The antibody Fv covered a helical face of a CsbD family protein from Kribbella flavida. That surface was rich in glutamate, lysine and arginine, with a few isoleucine, leucine and tyrosine side chains among the charges.

Target sequence: MGSWGDRRKERKLIEAIEEAGSQKQKWEGAQKAAREAHGLPGRMTAIKGAADGINRAGRAEKAATKKLEKFYRKQAEKDR

Starting design: VH: QVQLKESGPGLVQPSQTLSLTCTVSGFSLKVYGINWVRQATGRGLEWMGGVSSRGRTSYNSALKSRLTITRDTSKSQVFLKMHSLQSEDTATYYCARSEHHYFSRDNYMDAWGQGTTVTVSS VL: DIQMTQSPASLSASLGETVTIECRASEDISNYLAWYQQKPGKSPQLLIYNADNLATGVPSRFSGSGSGTQYSLKINSLQSEDVASYFCQHTYSLPLTFGGGTKLELK

This is the structural model for those sequences.
Amino acid sequence: MGSWGDRRKERKLIEAIEEAGSQKQKWEGAQKAAREAHGLPGRMTAIKGAADGINRAGRAEKAATKKLEKFYRKQAEKDR
Amino acid sequence: QVQLKESGPGLVQPSQTLSLTCTVSGFSLKVYGINWVRQATGRGLEWMGGVSSRGRTSYNSALKSRLTITRDTSKSQVFLKMHSLQSEDTATYYCARSEHHYFSRDNYMDAWGQGTTVTVSS
Amino acid sequence: DIQMTQSPASLSASLGETVTIECRASEDISNYLAWYQQKPGKSPQLLIYNADNLATGVPSRFSGSGSGTQYSLKINSLQSEDVASYFCQHTYSLPLTFGGGTKLELK
């Protein structure tokens, strides 16, 4: 592991991934609850809104993963 | 290019300990997790366990008492150790890369090794 | 543990036919389902992830569908290279579990 600054960068990238994953799980829970709320007004809107949340969080998670991958690739280049 | 390769003994005796190594290239074990999956001839796939990108291990409850998964990220290697082998442990053993996030449900296996066949003599 | 039940166990079809393979989960897996193709003598390969997304390089004649507990893999215009075993797998929770597989053969 590199310098103090490099460890801070790594930690922030991992935290971004974990935050996106946590948001995805929250939206998944909301979607499940909405699907089970049979007969209540707004059910289909809530299902769609949760699906949009899942997709946004999923894209954020993948983007943060790519940044972490790039970070480790650059670290490997420095160690050469 | 992402590659995974399993290595270890092809033939072991009953009650012995199996030791397998998964060597990876083209990606970092700090980003992606590794799962171990086995397949007996003509049977389905069985997830044995895995290690996340954060180093957290998890095991199939049926195997947990005799299975240990470890890794060395600096060597790009993941290790499987399984004690008390019996004939029903005869299978092809695969390591496979998956989404690394233990909070993520995108934990599908997008790259597989070629597999290594382990025969437990009767 | 979530059990995955796959049907049929084996299937014979002719070139150019459309085939469908079913996968049922013992509980709602919220589209966290993958399909794998295993050609004879080879490792499994990812075919579809998250129920309906094609993995890179997979021909568009493959498609996935379903929700909740019921999922399907469809192969349009069957080709000779599609002779393989097919497995579903959930990614909803640990442990990860696979369906029992479907062996696809040409008539």

Every verdict on binding here is a prediction from a modeled interface, with structures and outcomes alike computed rather than measured. Numbering is sequential along each chain. Binder residues are marked heavy or light, and unmarked ones belong to the target.

At the start, CDR-H1 lay against Leu68, Glu69 and Tyr72, while heavy Arg54 reached Ile14 and Glu18. CDR-H3 packed on Ile17 and Thr65 and formed salt bridges with Lys24, Glu28 and Lys62. Light Tyr32 also held Glu28. This design was the first reference, and each candidate was built on and compared with the best design so far.

Heavy E99Y ranked about level with the reference. In CDR-H3, the glutamate's salt bridge with Lys62 gave way to tyrosine packing on Thr65, and heavy Phe103 settled against Gln25. The added packing may have offset the lost charge pair. The mutation was not kept.

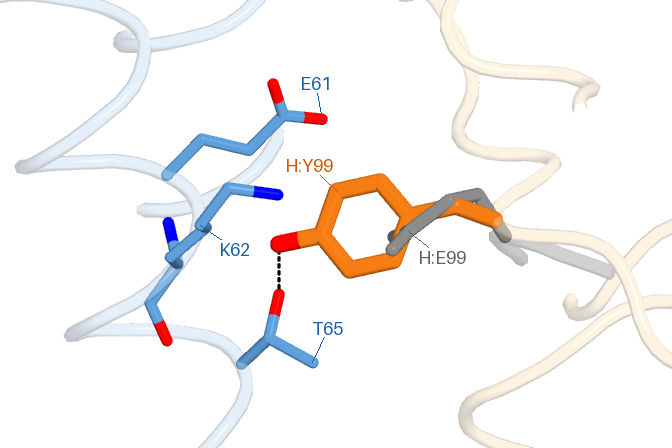
Heavy E99Y is shown near target Glu61, Lys62 and Thr65, with the old side chain gray, the new one orange and target residues blue. Throughout, dashed lines are the polar contacts of just the one model drawn; the discussion ignores those that don't recur across predictions.

Heavy F103N/light S30I was a better predicted binder and became the reference. In CDR-H3, the phenylalanine had only grazed Gln25, whereas asparagine fitted against Gly21. In CDR-L1, a serine that scarcely reached Arg35 became an isoleucine resting on Glu28 and Lys32, and light Asp28 gained a salt bridge with Arg35. Long charged side chains offer hydrocarbon stems that can suit isoleucine, but neither mutation was tested alone, so the credit belonged to the pair.

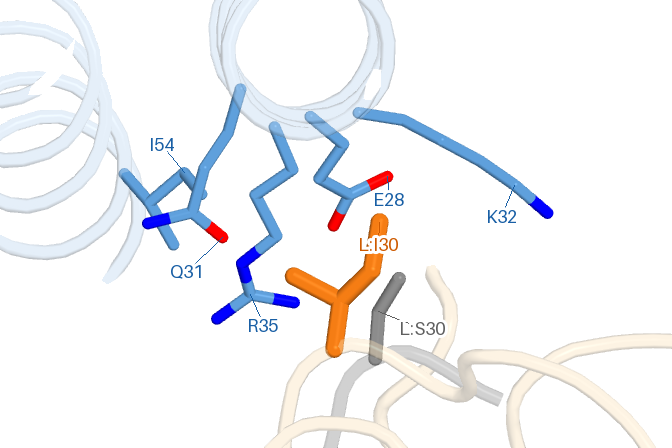
Light S30I is shown with target Glu28, Gln31, Lys32, Arg35 and Ile54.

With heavy H101F, the ranking hardly moved. This CDR-H3 histidine had packed on Ile17 and hydrogen-bonded to Thr65. Phenylalanine kept Ile17 and added Leu68, but could not make the bond. Heavy Ser104 also lost a hydrogen bond to Glu61, and light Ile30 left Glu28. Nonpolar gains apparently balanced these losses, and the histidine stayed.

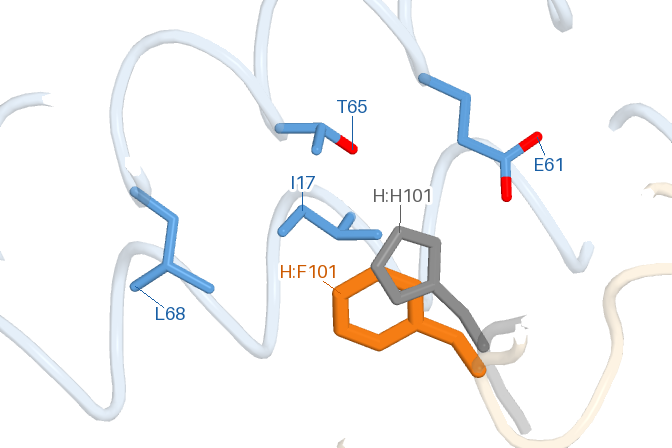
Heavy H101F is shown among target Ile17, Glu61, Thr65 and Leu68.

Light Y92W was more likely to bind, by the model, and was carried forward. The CDR-L3 tyrosine had hydrogen-bonded to Lys32, while tryptophan lay across both Glu28 and Lys32. The gain came even though heavy Ser104 lost its bond to Glu61 and light Ile30 lost its packing on Glu28. A broad ring covering these side chains was probably worth more than an exposed hydrogen bond, for which water competes.

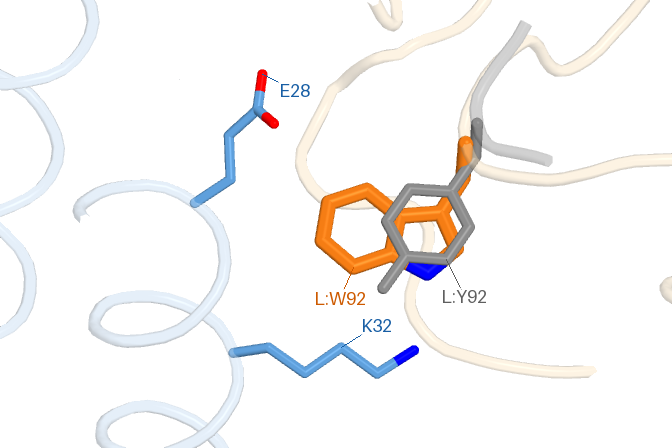
Light Y92W is shown beside target Glu28 and Lys32.

Heavy S28I left the prediction essentially unchanged. The CDR-H1 serine had just brushed Tyr72. Isoleucine packed against that ring, but heavy Val31 came away from Leu68, so one nonpolar contact may simply have replaced another. The reference stood.

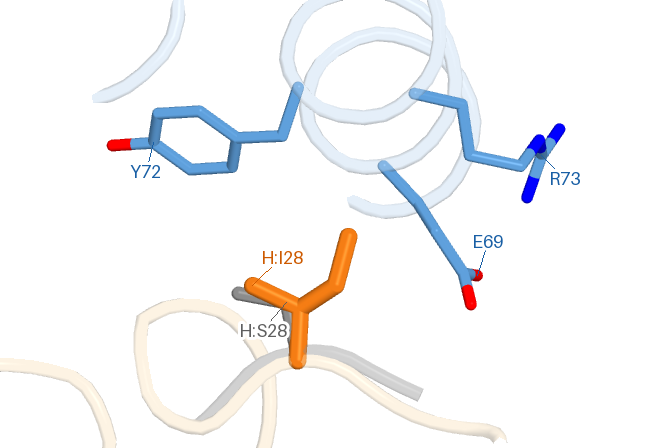
Heavy S28I is shown near target Glu69, Tyr72 and Arg73.

Heavy S28F ranked higher and became the new reference. Where serine had made only glancing contact with Tyr72, phenylalanine covered Tyr72, Arg73 and Ala76, although heavy Tyr32 stopped packing on Glu69. The longer, flat side chain seemed able to span a turn of helix that isoleucine had not.

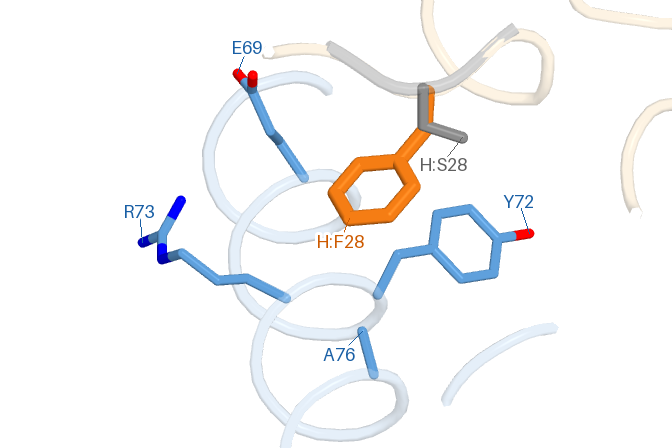
Heavy S28F is shown with target Glu69, Tyr72, Arg73 and Ala76.

Heavy S58T made no appreciable difference to the ranking and was set aside. Neither serine nor threonine at this CDR-H2 position had steady contact with the target, so the extra methyl group presumably had nothing to cover.

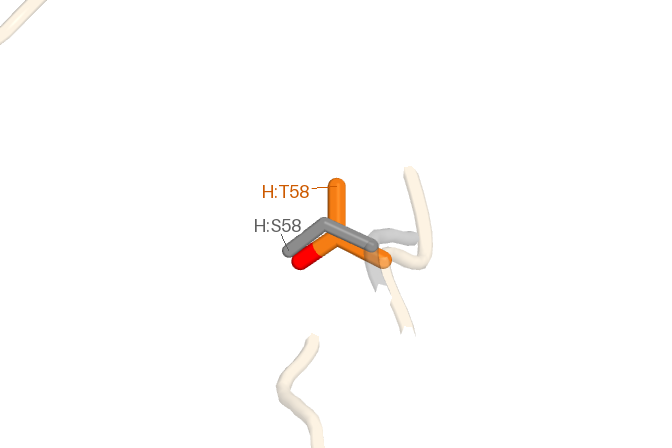
Heavy S58T is shown with no target residue close enough to draw.

The candidate with heavy R105N was about as likely to bind as the reference, by the model. The CDR-H3 arginine had packed on Glu28 and formed a salt bridge with it, and asparagine offered a hydrogen bond instead. Light Ile30 shifted from Gln31 to Glu28, and light Glu27 lost a salt bridge with Lys32. A neutral polar partner appeared adequate here, but without a gain the arginine was retained.

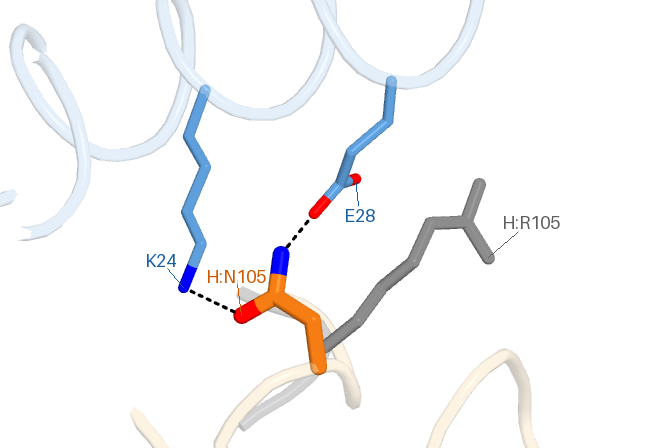
Heavy R105N is shown beside target Lys24 and Glu28.

Heavy H100A also ranked alongside the reference and was not adopted. Despite its place in CDR-H3, the histidine had no lasting target contact, and neither did alanine. Heavy Tyr32 regained its packing on Glu69, to no evident benefit.

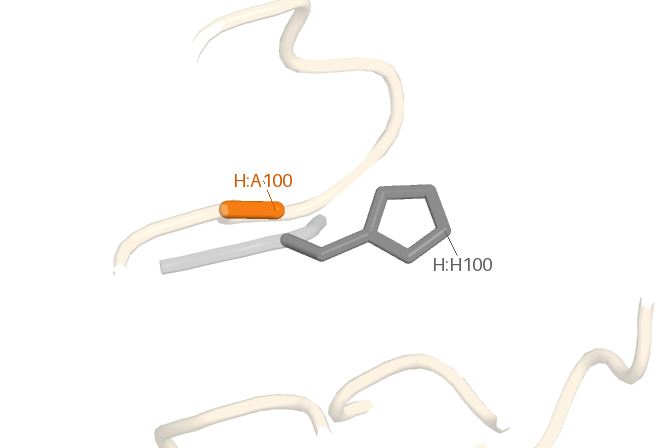
Heavy H100A is shown without target residues, as none lies close enough.

Heavy R54N was neither a better nor a poorer predicted binder. In the reference, this CDR-H2 arginine packed on Ile14 but no longer had its original salt bridge with Glu18. Asparagine lost steady contact altogether. Meanwhile, heavy Tyr32 packed on Glu69 and heavy Asn103 gained a backbone hydrogen bond with Gln25, which may have compensated. The arginine remained.

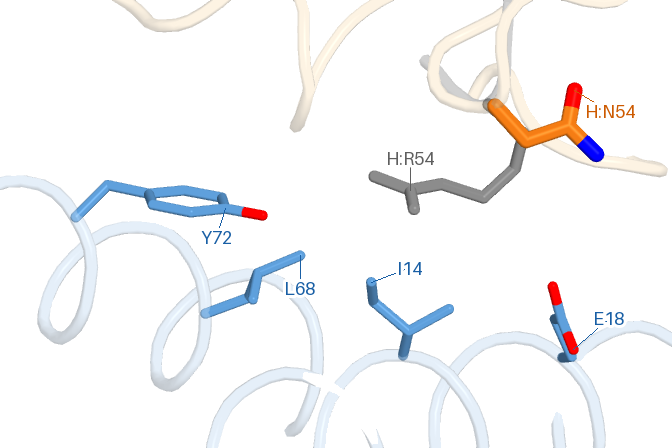
Heavy R54N is shown with target Ile14, Glu18, Leu68 and Tyr72.

For heavy S104N, the ranking again held steady. The CDR-H3 serine had only skimmed Glu61, and asparagine found no stable partner. Heavy Tyr108 gained a hydrogen bond to Lys62, while light Glu27 lost its salt bridge with Lys32 and light Ile30 left Arg35. These scattered shifts seemed to cancel, and the mutation was dropped.

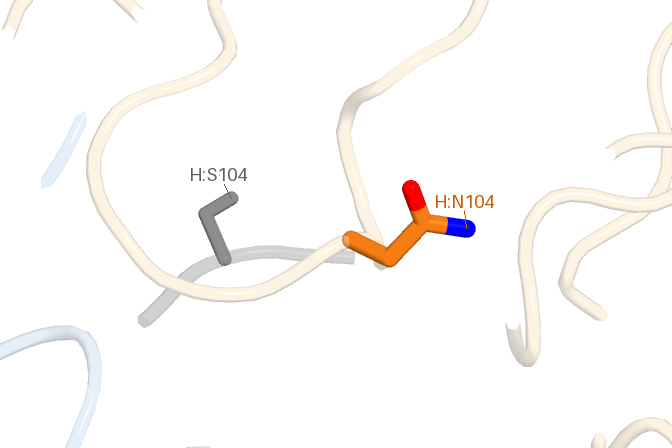
Heavy S104N is shown with the old binder laid onto the new pose and no target residue near enough to draw.

Heavy V31W was far less likely to bind, by the model, and was rejected. The CDR-H1 valine had nestled against Leu68, Glu69 and Tyr72. With tryptophan, the model could not place the binder with confidence, so there were no reliable new contacts to read. The likeliest explanation was that the ring was too bulky for a site that valine already filled.

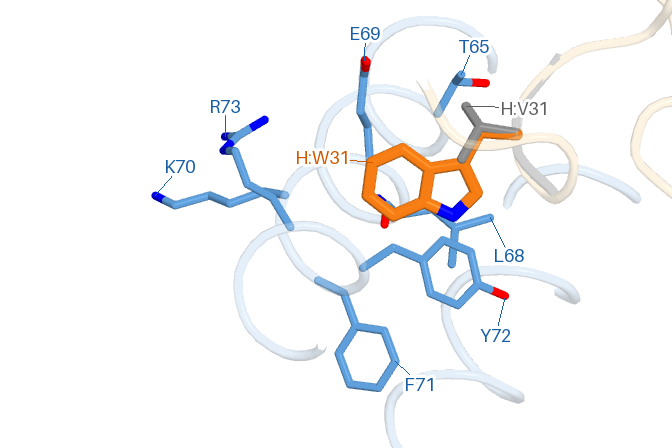
Heavy V31W, laid onto the earlier design's pose, is shown with target Thr65, Leu68, Glu69, Lys70, Phe71, Tyr72 and Arg73.

Heavy F28V ranked lower, so the phenylalanine stayed. Valine still touched Tyr72 but gave up Arg73 and Ala76, and renewed packing of heavy Tyr32 on Glu69 did not make up the difference. Together with the serine and isoleucine results, this suggested that the position rewarded reach along the helix more than nonpolar character alone.

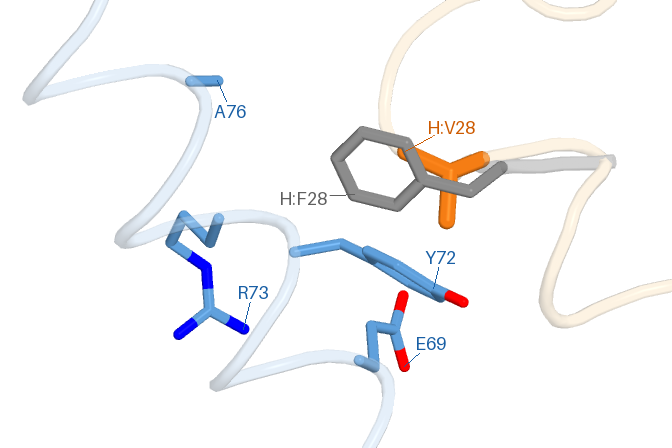
Heavy F28V is shown near target Glu69, Tyr72, Arg73 and Ala76.

Light Y32F was a poorer predicted binder and was discarded. This CDR-L1 tyrosine had both packed on Glu28 and hydrogen-bonded to it. Phenylalanine preserved the packing and lost only the bond, which pointed to the hydroxyl as a useful partner for a carboxylate partly covered by the binder.

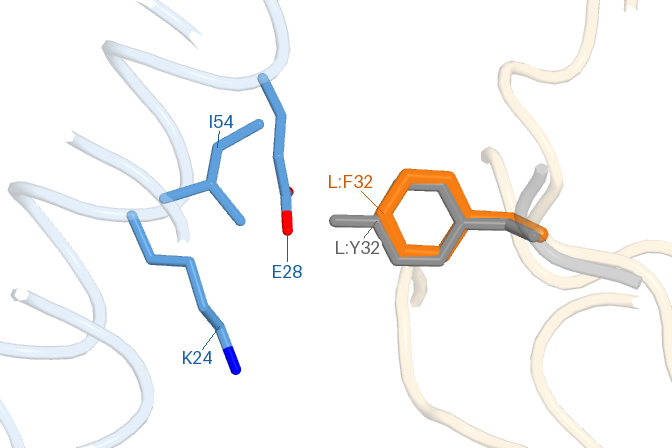
Light Y32F is shown with target Lys24, Glu28 and Ile54.

Heavy G55D/H101F ranked much the same as the reference and was not taken further. Position 55 of the heavy chain, in CDR-H2, had no steady target contact as glycine or aspartate. Heavy Phe101 kept Ile17 but lost the histidine's packing on Glu61 and Thr65 and its hydrogen bond to Thr65. The contacts did not explain why these losses cost so little.

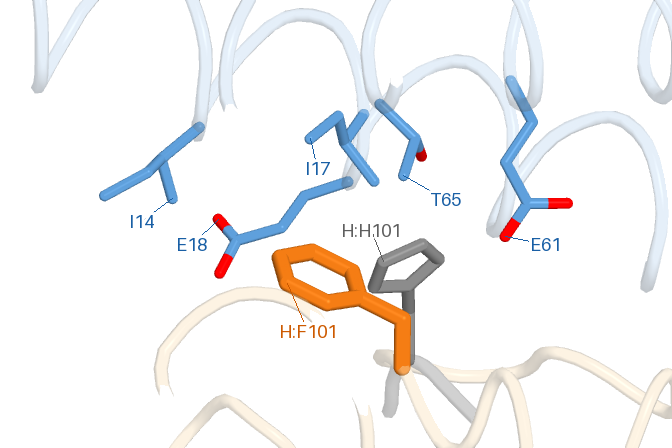
Heavy H101F is shown with target Ile14, Ile17, Glu18, Glu61 and Thr65.

Heavy K30R/S104P brought no clear change in predicted binding, and the reference was kept. In CDR-H1, arginine maintained the lysine's packing on Tyr72 and added a salt bridge with Glu10. Proline in CDR-H3 gave up the serine's faint contact with Glu61, and light Tyr32 gained packing on Lys24. The new charge pair may have been too exposed to matter, or its effect may have been masked by the proline.

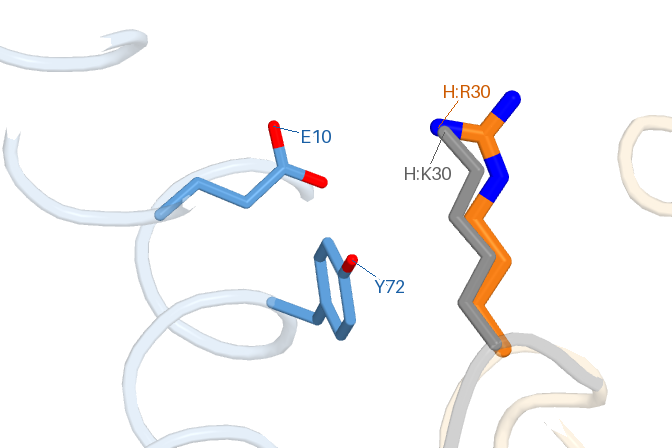
Heavy K30R is shown beside target Glu10 and Tyr72.

The best design carried heavy S28F/F103N and light S30I/Y92W. It was a far better predicted binder than the starting design, and its interface was modeled with confidence.

Final design: VH: QVQLKESGPGLVQPSQTLSLTCTVSGFFLKVYGINWVRQATGRGLEWMGGVSSRGRTSYNSALKSRLTITRDTSKSQVFLKMHSLQSEDTATYYCARSEHHYNSRDNYMDAWGQGTTVTVSS VL: DIQMTQSPASLSASLGETVTIECRASEDIINYLAWYQQKPGKSPQLLIYNADNLATGVPSRFSGSGSGTQYSLKINSLQSEDVASYFCQHTWSLPLTFGGGTKLELK

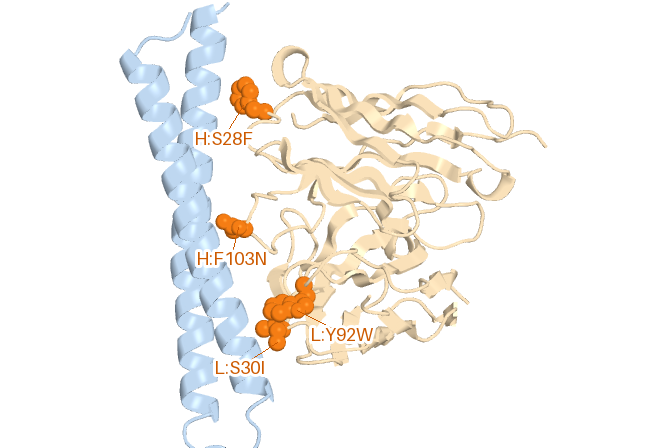
The final complex is shown with the target pale blue, the binder pale orange and the side chains that differ from the start as orange spheres.

On this target, the predictions favored broad side chains over two helical patches. Around Tyr72, they preferred phenylalanine at heavy 28, reaching Arg73 and Ala76, together with a compact valine at heavy 31. Around Glu28 and Lys32, they preferred tryptophan at light 92 and a tyrosine at light 32 whose hydroxyl could bond to Glu28. Isoleucine at light 30 and asparagine at heavy 103 were supported only as a pair.

Between those patches, heavy Glu99, His101 and Arg105 made polar contacts but tolerated the replacements tried, and mutations at positions with little or no target contact brought no predicted gain. The changes to avoid, by the model, were shrinking heavy Phe28 to a short side chain, removing the hydroxyl from light Tyr32 and, above all, placing a residue as bulky as tryptophan at heavy 31.